Ranking nanobody variants against an XRE family transcriptional regulator

The target is an XRE family transcriptional regulator, possibly one domain of it: MSDEKKFDFKKHWLGLSPDEREAFADEAGTTSHYIQTHLTGRRKMPGKRLMDGLFKACRSREWTKSKPELVLFFYDR

The starting nanobody, numbered sequentially rather than by an antibody scheme: EVQLVESGGGLVQAGGSLRLSCAASGFSFDVLLEGWYRQAPGKQRVVVASIAEDGGTWYANSVKGRFTISRDNAKNTVYLQMNSLKPEDTAVYYCARLEVYRNIMNASWGQGTQVTVSS

A model of the two together, with the target as the first chain:
């Protein structure tokens, strides 16, 4: 077990207001419904295009500056 | 479908250096991440360094400042430069590639190379 604090995309997402979720989803090239229901709810894996969009949106909000960190969240959840 | 071939492991004195190589060949799907993992005896396998296709890197805190991941796209090869090695770095090191096909992430792994750091 690592004692380092892991990046948690879902925690950041759930902390957003409805309007912020719509803005995030638009920047990522998807819908807030898809993120909420399929990515965080059903744990679907983003493809490369969607992963790039999610990273852009995360980076804009300084949730992470590291694309590997985002990819590892989806791999290791 | 992708094959990963590792080299560069071995025995080294504490404070020494090693460079691991991971040559990839074969067919690839959408590559999300390439990286190095290690597994010490009795412990679970953990990621130590990763590199994305855009060149972004990530390091575990235990290796920051000592290890450097890099990629040579022309050779389809990923490297791990390991400096200032400590006995705690002793492990089997695996290179891995994370790919996505039809919304399923698949990890491809090398055979593993032993790194042993003696005090």
């Amino acid at each position: 077990m690592s004692d380092e604090k892991k990046f948690d995309f879902k925690k950041h997402w759930l902390g957003l207001s409805p309007d912020e979720r719509e803005a995030f989803a638009d920047e990522a090239g998807t819908t807030s419904h898809y993120i909420q229901t399929h990515l965080t709810g059903r744990r679907k894996m983003p493809g490369k295009r969607l992963m790039d969009g999610l990273f852009k949106a995360c980076r804009s909000r300084e949730w992470t500056k590291s694309k590997p960190e985002l990819v590892l969240f989806f791999y290791d959840r | 479908e992708v094959q990963l071939v590792e080299s560069g492991g071995g025995l080294v004195q504490a404070g020494g250096s090693l460079r691991l190589s991971c040559a990839a060949s074969g067919f690839s799907f959408d590559v999300l991440l390439e990286g190095w993992y290690r597994q010490a005896p009795g412990k679970q396998r953990v990621v130590v360094a990763s590199i994305a296709e855009d060149g972004g890197t990530w390091y575990a805190n235990s290796v920051k400042g000592r290890f450097t991941i890099s990629r040579d796209n022309a050779k389809n090869t990923v490297y791990l430069q390991m400096n200032s090695l400590k006995p705690e770095d002793t492990a089997v090191y695996y290179c891995a590639r994370l790919e996505v096909y039809r919304n399923i992430m698949n990890a491809s792994w090398g055979q593993g190379t032993q790194v042993t750091v003696s005090s």

Every structure and every effect on binding described here comes from computation, not from an experiment.

For this binder, glycine in place of Met105 is predicted to help binding. The methionine, in CDR3, rests against the target's Met45 and Tyr75, which glycine hardly reaches. The gains come elsewhere: the binder's Asn103 forms a backbone-to-backbone hydrogen bond with target Met45 and meets target Lys44, while the binder's Leu32 also reaches Met45. Removing the side chain probably lets CDR3 settle closer to this target loop. This mutant becomes the working design.

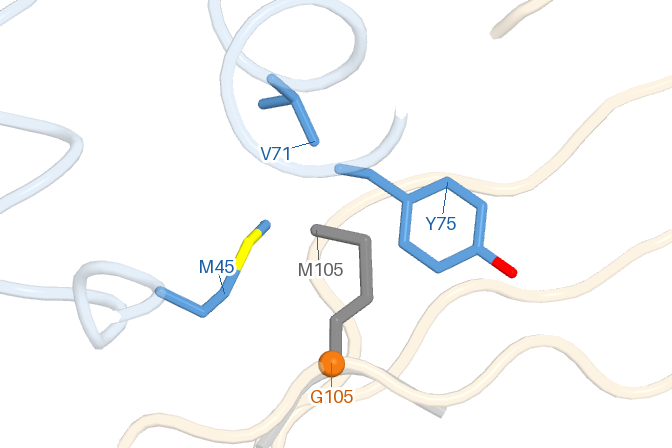
Glycine in place of Met105 beside target Met45, Val71 and Tyr75, with the old side chain gray, the new residue orange and the target's residues blue. Throughout, dashed lines are the polar contacts of just the one model drawn; the description keeps to bonds found in a majority of the models.

The next mutant has tryptophan in place of Leu32, and its predicted binding is far weaker than that of the working design. In CDR1, the leucine touches the target's Met45, Lys48 and Val71. Tryptophan keeps Met45 but trades the other two for Pro46, Gly47 and Met51, and the binder's Asp30, Val100 and Asn103 lose their contacts with target Lys48, Gly47 and Lys44, respectively. The large ring seems to find room at its neighbours' expense, so Leu32 stays.

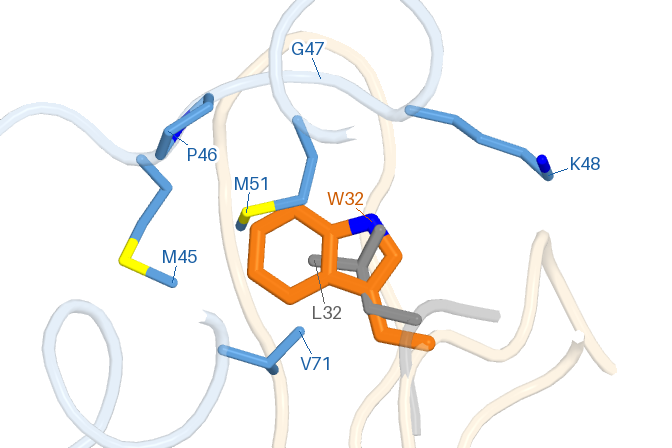
Tryptophan in place of Leu32, with target Met45, Pro46, Gly47, Lys48, Met51 and Val71.

With methionine in place of Leu98 and arginine in place of Gly105, the nanobody is expected to associate less readily than the working design. Locally, both CDR3 mutations add contacts. Met98 keeps the leucine's contact with target Tyr75, reaches Leu72 and hydrogen bonds to Tyr75 through its own backbone. Arg105 lies against target Met45 and Tyr75 and bonds to the tyrosine's backbone. However, the binder's Leu32 comes away from target Met45 and Val71, and its Ser50 from target Pro68. A long side chain at 105 may again interfere with seating, but neither mutation is tested alone. Both are dropped.

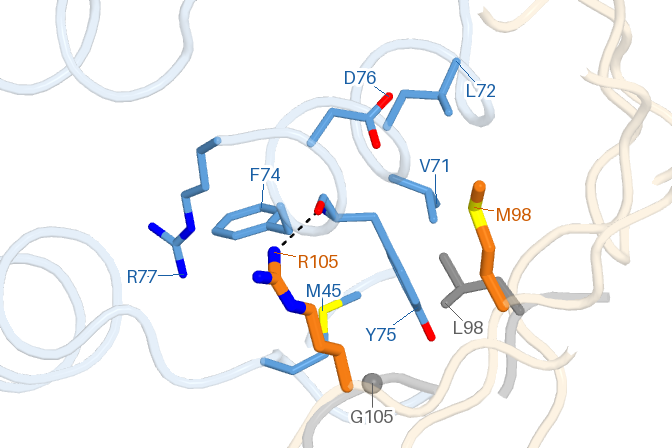
Methionine in place of Leu98 and arginine in place of Gly105, with target residues including Met45, Val71, Leu72 and Tyr75.

Tyrosine in place of Val100 hinders binding in the prediction. This CDR3 valine sits against Met45 and Gly47 in the target loop. Tyrosine lies further along, touching Gly47 and Lys48 and hydrogen bonding to the backbone of Pro46. Meanwhile the binder's Leu32 exchanges target Met45 and Lys48 for Met51. New contacts from the binder's Thr57 and Trp58 do not make up the difference, which suggests that a compact side chain fits this loop better. The working design keeps Val100.

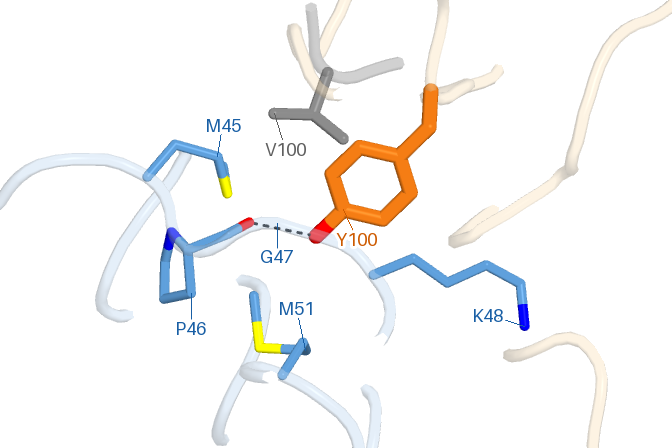
Tyrosine in place of Val100, with target Met45, Pro46, Gly47, Lys48 and Met51.

Here the mutation is threonine in place of Leu33, and computed binding is much weaker than for the working design. The CDR1 leucine covers Pro68, Val71 and Leu72, a hydrophobic patch on a target helix. The mutant cannot be placed on the target with confidence, so there are no new contacts to compare. A shorter, more polar side chain would plausibly cover that patch poorly. Leu33 is retained.

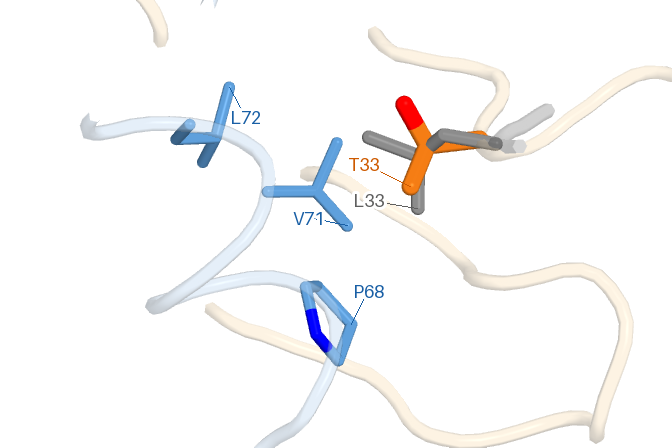
Threonine in place of Leu33, with target Pro68, Val71 and Leu72.

A nanobody carrying tryptophan in place of Leu33 is predicted to associate far less readily than the working design. Tryptophan touches the same target residues as leucine: Pro68, Val71 and Leu72. Elsewhere, the binder's Asp54 gains a salt bridge to target Lys67 and its Ser50 loses target Pro68. These contacts do not explain so large a drop. Together with the threonine result, it suggests that the site needs a particular size and shape as well as hydrophobicity. The leucine again stays.

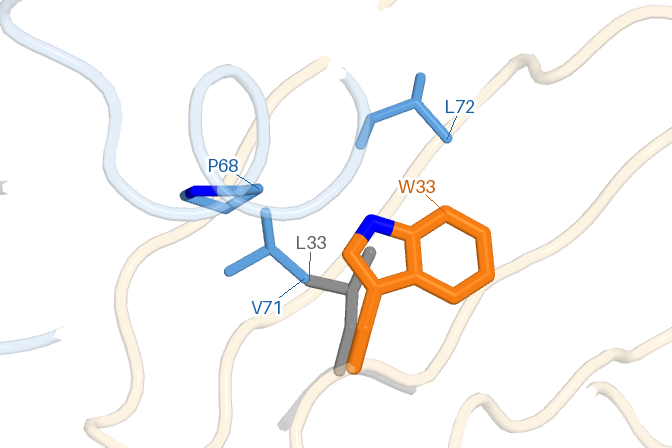
Tryptophan in place of Leu33, with target Pro68, Val71 and Leu72.

For this binder, leucine in place of Thr57 is modelled as roughly neutral for binding. Either residue at this CDR2 position only grazes the target's Ser66 and Pro68, so the extra hydrophobic surface probably has little to bury itself against. The binder's Asp54 gains a salt bridge with target Lys67, and its framework Asn61 touches and hydrogen bonds to target Glu4, without clear benefit. The mutation is not carried forward.

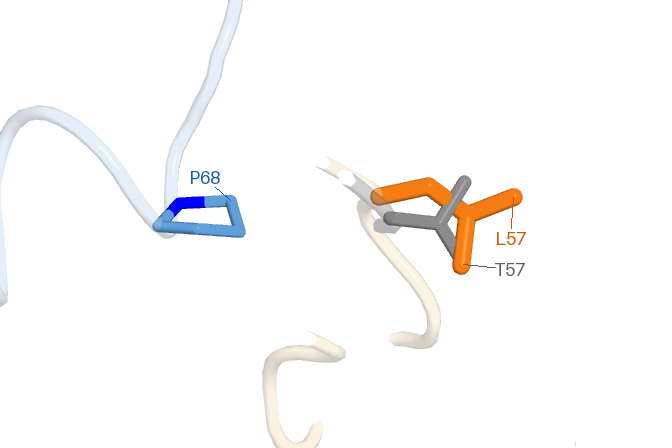
Leucine in place of Thr57, with target Pro68.

The mutant assessed next combines threonine in place of Asp30 with tyrosine in place of Val100, and its predicted binding is weaker than the working design's. In CDR1, Thr30 leans on target Lys48 just as the aspartate does. Tyr100 this time keeps the valine's contacts with target Met45 and Gly47 and adds Pro46, but the binder's Asn103 loses its hydrogen bonds to the Met45 backbone and its contact with target Lys44. The tyrosine is the likelier culprit, since it is also unfavorable alone. Neither mutation is kept.

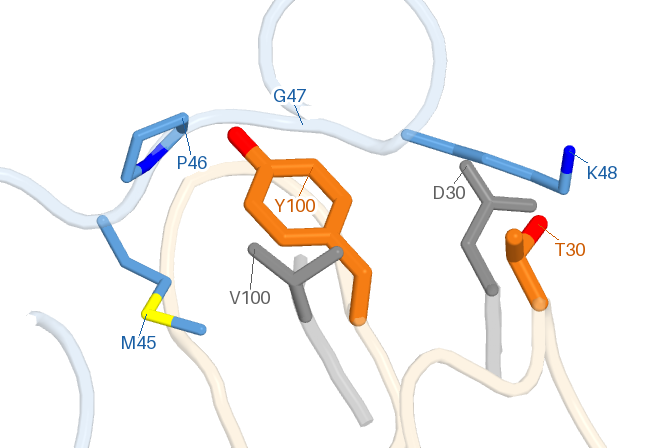
Threonine in place of Asp30 and tyrosine in place of Val100, with target Met45, Pro46, Gly47 and Lys48.

Given arginine in place of Ala52, the binder is expected to engage the target far less readily than the working design does. The small CDR2 alanine fits against the target's Lys67 and Pro68. No reliable bound arrangement emerges for the mutant, so the reason is an inference: arginine would bring considerable bulk to a close contact, along with a positive charge next to a lysine. Ala52 stays.

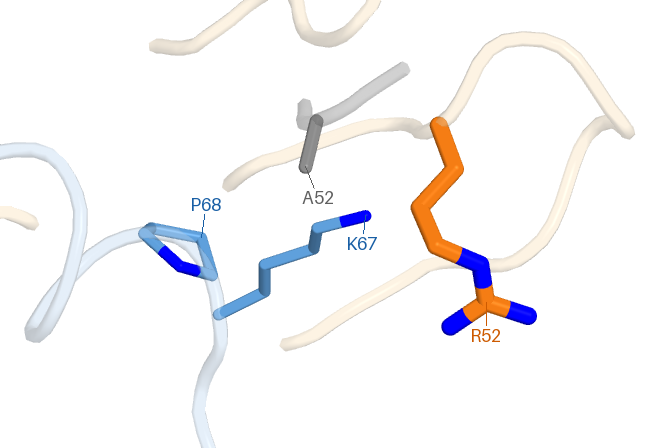
Arginine in place of Ala52, with target Lys67 and Pro68.

Phenylalanine in place of Leu98 is computed to help binding. Where the leucine touches only target Tyr75, the phenylalanine spans Tyr75 and Leu72. Other binder residues gather around the tyrosine too: Leu32 now touches it, giving up target Val71, and the backbone of Glu99 hydrogen bonds to it, although Ala107 loses contact with it. The binder's Trp58 also gains a hydrogen bond to target Glu69. An aromatic ring plausibly suits this aromatic and aliphatic face of the helix. This mutant, with Phe98 and Gly105, is the new working design.

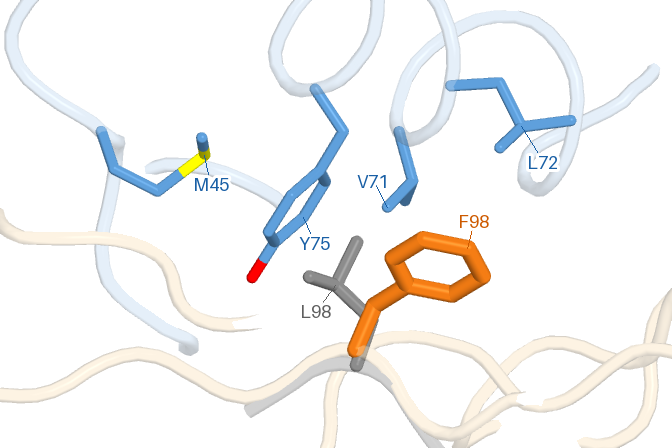
Phenylalanine in place of Leu98, with target Met45, Val71, Leu72 and Tyr75.

Now the mutation is valine in place of Glu99, and modelled binding is weaker than that of the working design. This CDR3 position hydrogen bonds to target Tyr75 through its backbone, and valine preserves that bond. The losses are indirect, with the binder's Phe98 leaving target Leu72 and its Trp58 losing both packing and hydrogen bonding with target Glu69. A beta-branched residue may alter how the loop presents its neighbours. Glu99 is retained.

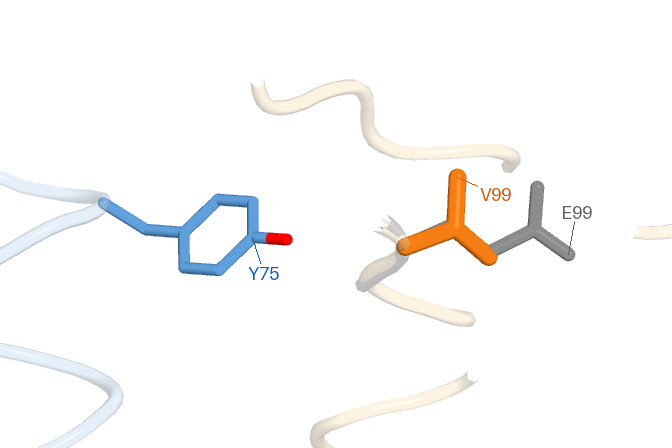
Valine in place of Glu99, with target Tyr75.

With aspartate in place of Glu99, the nanobody is predicted to associate less readily than the working design. The charge is unchanged, yet the backbone hydrogen bond disappears and the residue merely brushes target Tyr75. The binder's Phe98, Val100 and Asn103 also lose target Leu72, Met45 and Lys44, respectively. Negative charge alone is apparently not enough, and both replacements suggest that glutamate supports a favorable CDR3 shape. It stays in the working design.

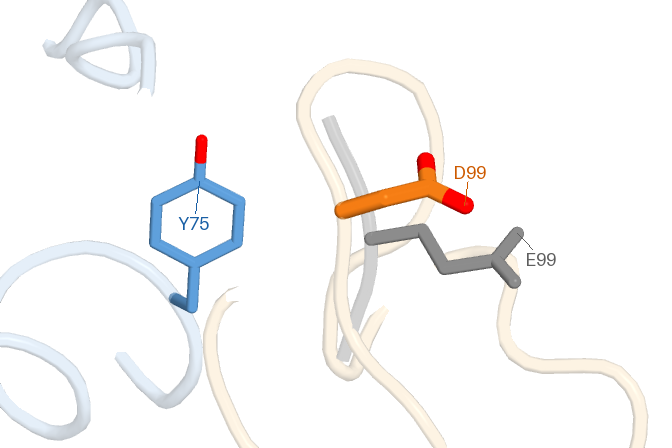
Aspartate in place of Glu99, with target Tyr75.

For this binder, glutamate in place of Asp30 makes little difference to predicted binding. Both acids rest against target Lys48, and the longer one adds a hydrogen bond to its backbone. At the same time, the bond between binder Trp58 and target Glu69 is lost, so the two changes may offset each other. The working design keeps Asp30.

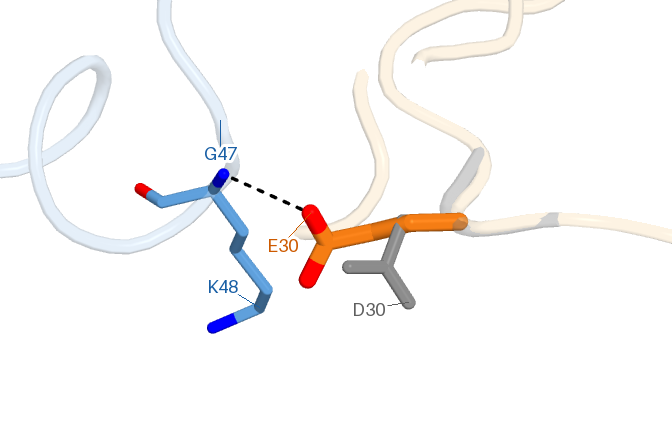
Glutamate in place of Asp30, with target Gly47 and Lys48.

The next mutant pairs glutamine in place of Leu32 with aspartate in place of Glu53, and its computed binding is stronger than that of the working design. Leu32 touches the target's Lys48 and Tyr75. Glutamine gives up Lys48, stays against Tyr75 and hydrogen bonds to both that tyrosine and the backbone of target Pro46, linking helix and loop. In CDR2, Glu53 touches target Lys48 and forms a salt bridge with Lys67, whereas Asp53 forms salt bridges with both lysines. It remains close to the like charge of target Asp52, and the binder's Val100 loses target Gly47. Better polar pairing is a reasonable explanation, though the credit cannot be divided between the mutations. Both enter the working design.

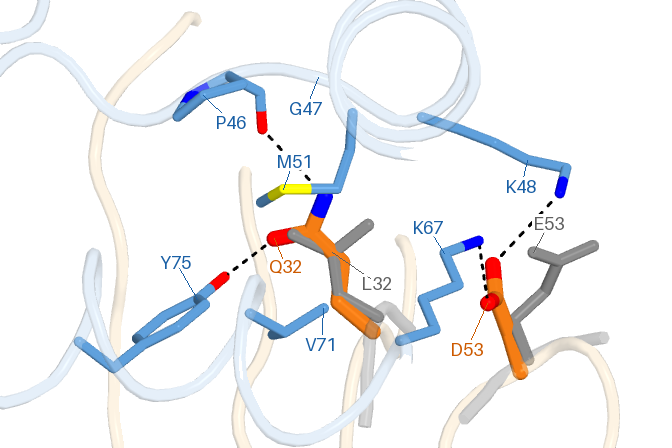
Glutamine in place of Leu32 and aspartate in place of Glu53, with target residues including Pro46, Lys48, Lys67 and Tyr75.

Carrying valine in place of Thr57, the binder is expected to associate about as readily as the working design. Valine swaps a hydroxyl for a methyl group and remains at the fringe of target Ser66 and Pro68, with no contacts changing elsewhere. As with leucine, the side chain seems too peripheral to matter much. Thr57 is left as it is.

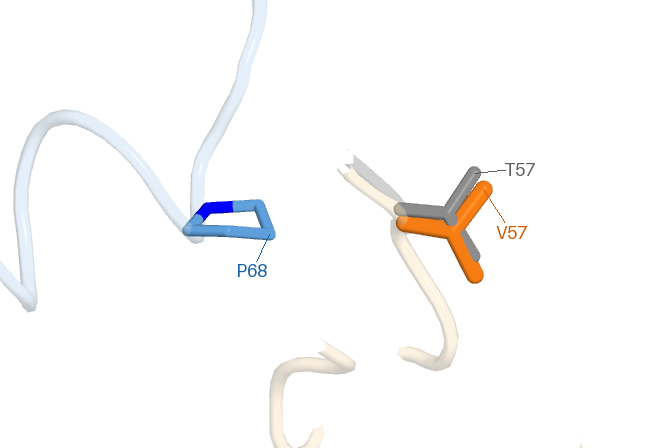
Valine in place of Thr57, with target Pro68.

Together, tryptophan in place of Gln32 and tyrosine in place of Phe98 are predicted to hinder binding severely. Trp32 keeps a hydrogen bond to the backbone of target Pro46 and spreads over Gly47, Lys48, Met51, Val71 and Tyr75, but lacks the glutamine's hydrogen bond to Tyr75. Tyr98 touches target Leu72 and Tyr75, while Phe98 in the current working design touches only the latter. Broader contact thus need not mean a better fit. The earlier tryptophan result casts suspicion on position 32, though the new hydroxyl at 98 may contribute. Both mutations are discarded.

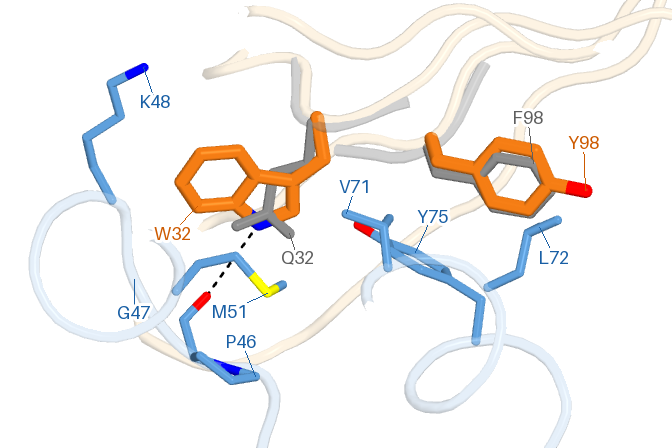
Tryptophan in place of Gln32 and tyrosine in place of Phe98, with target residues including Pro46, Lys48, Met51, Val71, Leu72 and Tyr75.

This mutant has aspartate in place of Leu33 and arginine in place of Ser50, and its predicted binding is far weaker than the working design's. Leu33 covers the target's Pro68, Val71 and Leu72, while Ser50 in CDR2 just reaches Pro68. The mutant yields no trustworthy model of the complex. Burying charges against a nonpolar patch is probably costly, and losing the leucine is unfavorable in the other mutants too, but the arginine's share is unknown. Neither mutation is adopted.

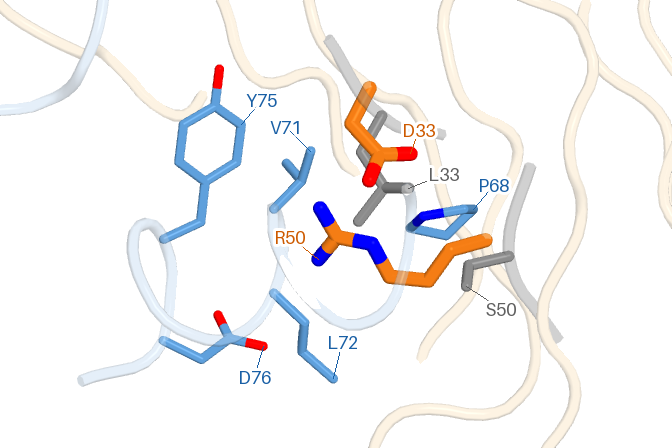
Aspartate in place of Leu33 and arginine in place of Ser50, with target Pro68, Val71, Leu72, Tyr75 and Asp76.

The best design overall differs from the start by Gln32, Asp53, Phe98 and Gly105. Its interface is modelled with confidence, and its predicted binding is far stronger than that of the starting nanobody.

Its sequence is: EVQLVESGGGLVQAGGSLRLSCAASGFSFDVQLEGWYRQAPGKQRVVVASIADDGGTWYANSVKGRFTISRDNAKNTVYLQMNSLKPEDTAVYYCARFEVYRNIGNASWGQGTQVTVSS

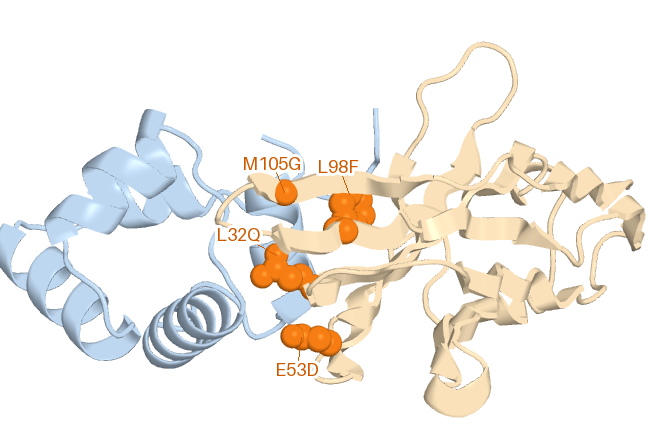
The whole final complex, with the target pale blue, the binder pale orange and the side chains that differ from the start as orange spheres.

Against this target, the predictions favor a well-fitted hydrophobic cover for the helix bearing Pro68, Val71, Leu72 and Tyr75. On the binder, that means leucine at 33, where every mutant tried fares far worse, phenylalanine at 98 against target Tyr75, and a small alanine at 52 beside target Lys67 and Pro68. The binder's Trp58 also lies on this helix, though it is never varied.

Around that core, they favor polar partners: glutamine at 32 to connect target Pro46 and Tyr75, and aspartate at 53 between target Lys48 and Lys67, a preference established only for the pair. In CDR3, glutamate at 99, a compact valine at 100 and glycine at 105 appear to suit the loop's fit, including the backbone pairing of binder Asn103 with target Met45. Binder position 57 tolerates leucine or valine and position 30 tolerates glutamate, with no clear gain. The predictions argue against tryptophan at 32 or 33, a short polar residue at 33, arginine at 52, valine or aspartate at 99, tyrosine at 100 and probably long side chains at 105, even where those residues make new contacts of their own.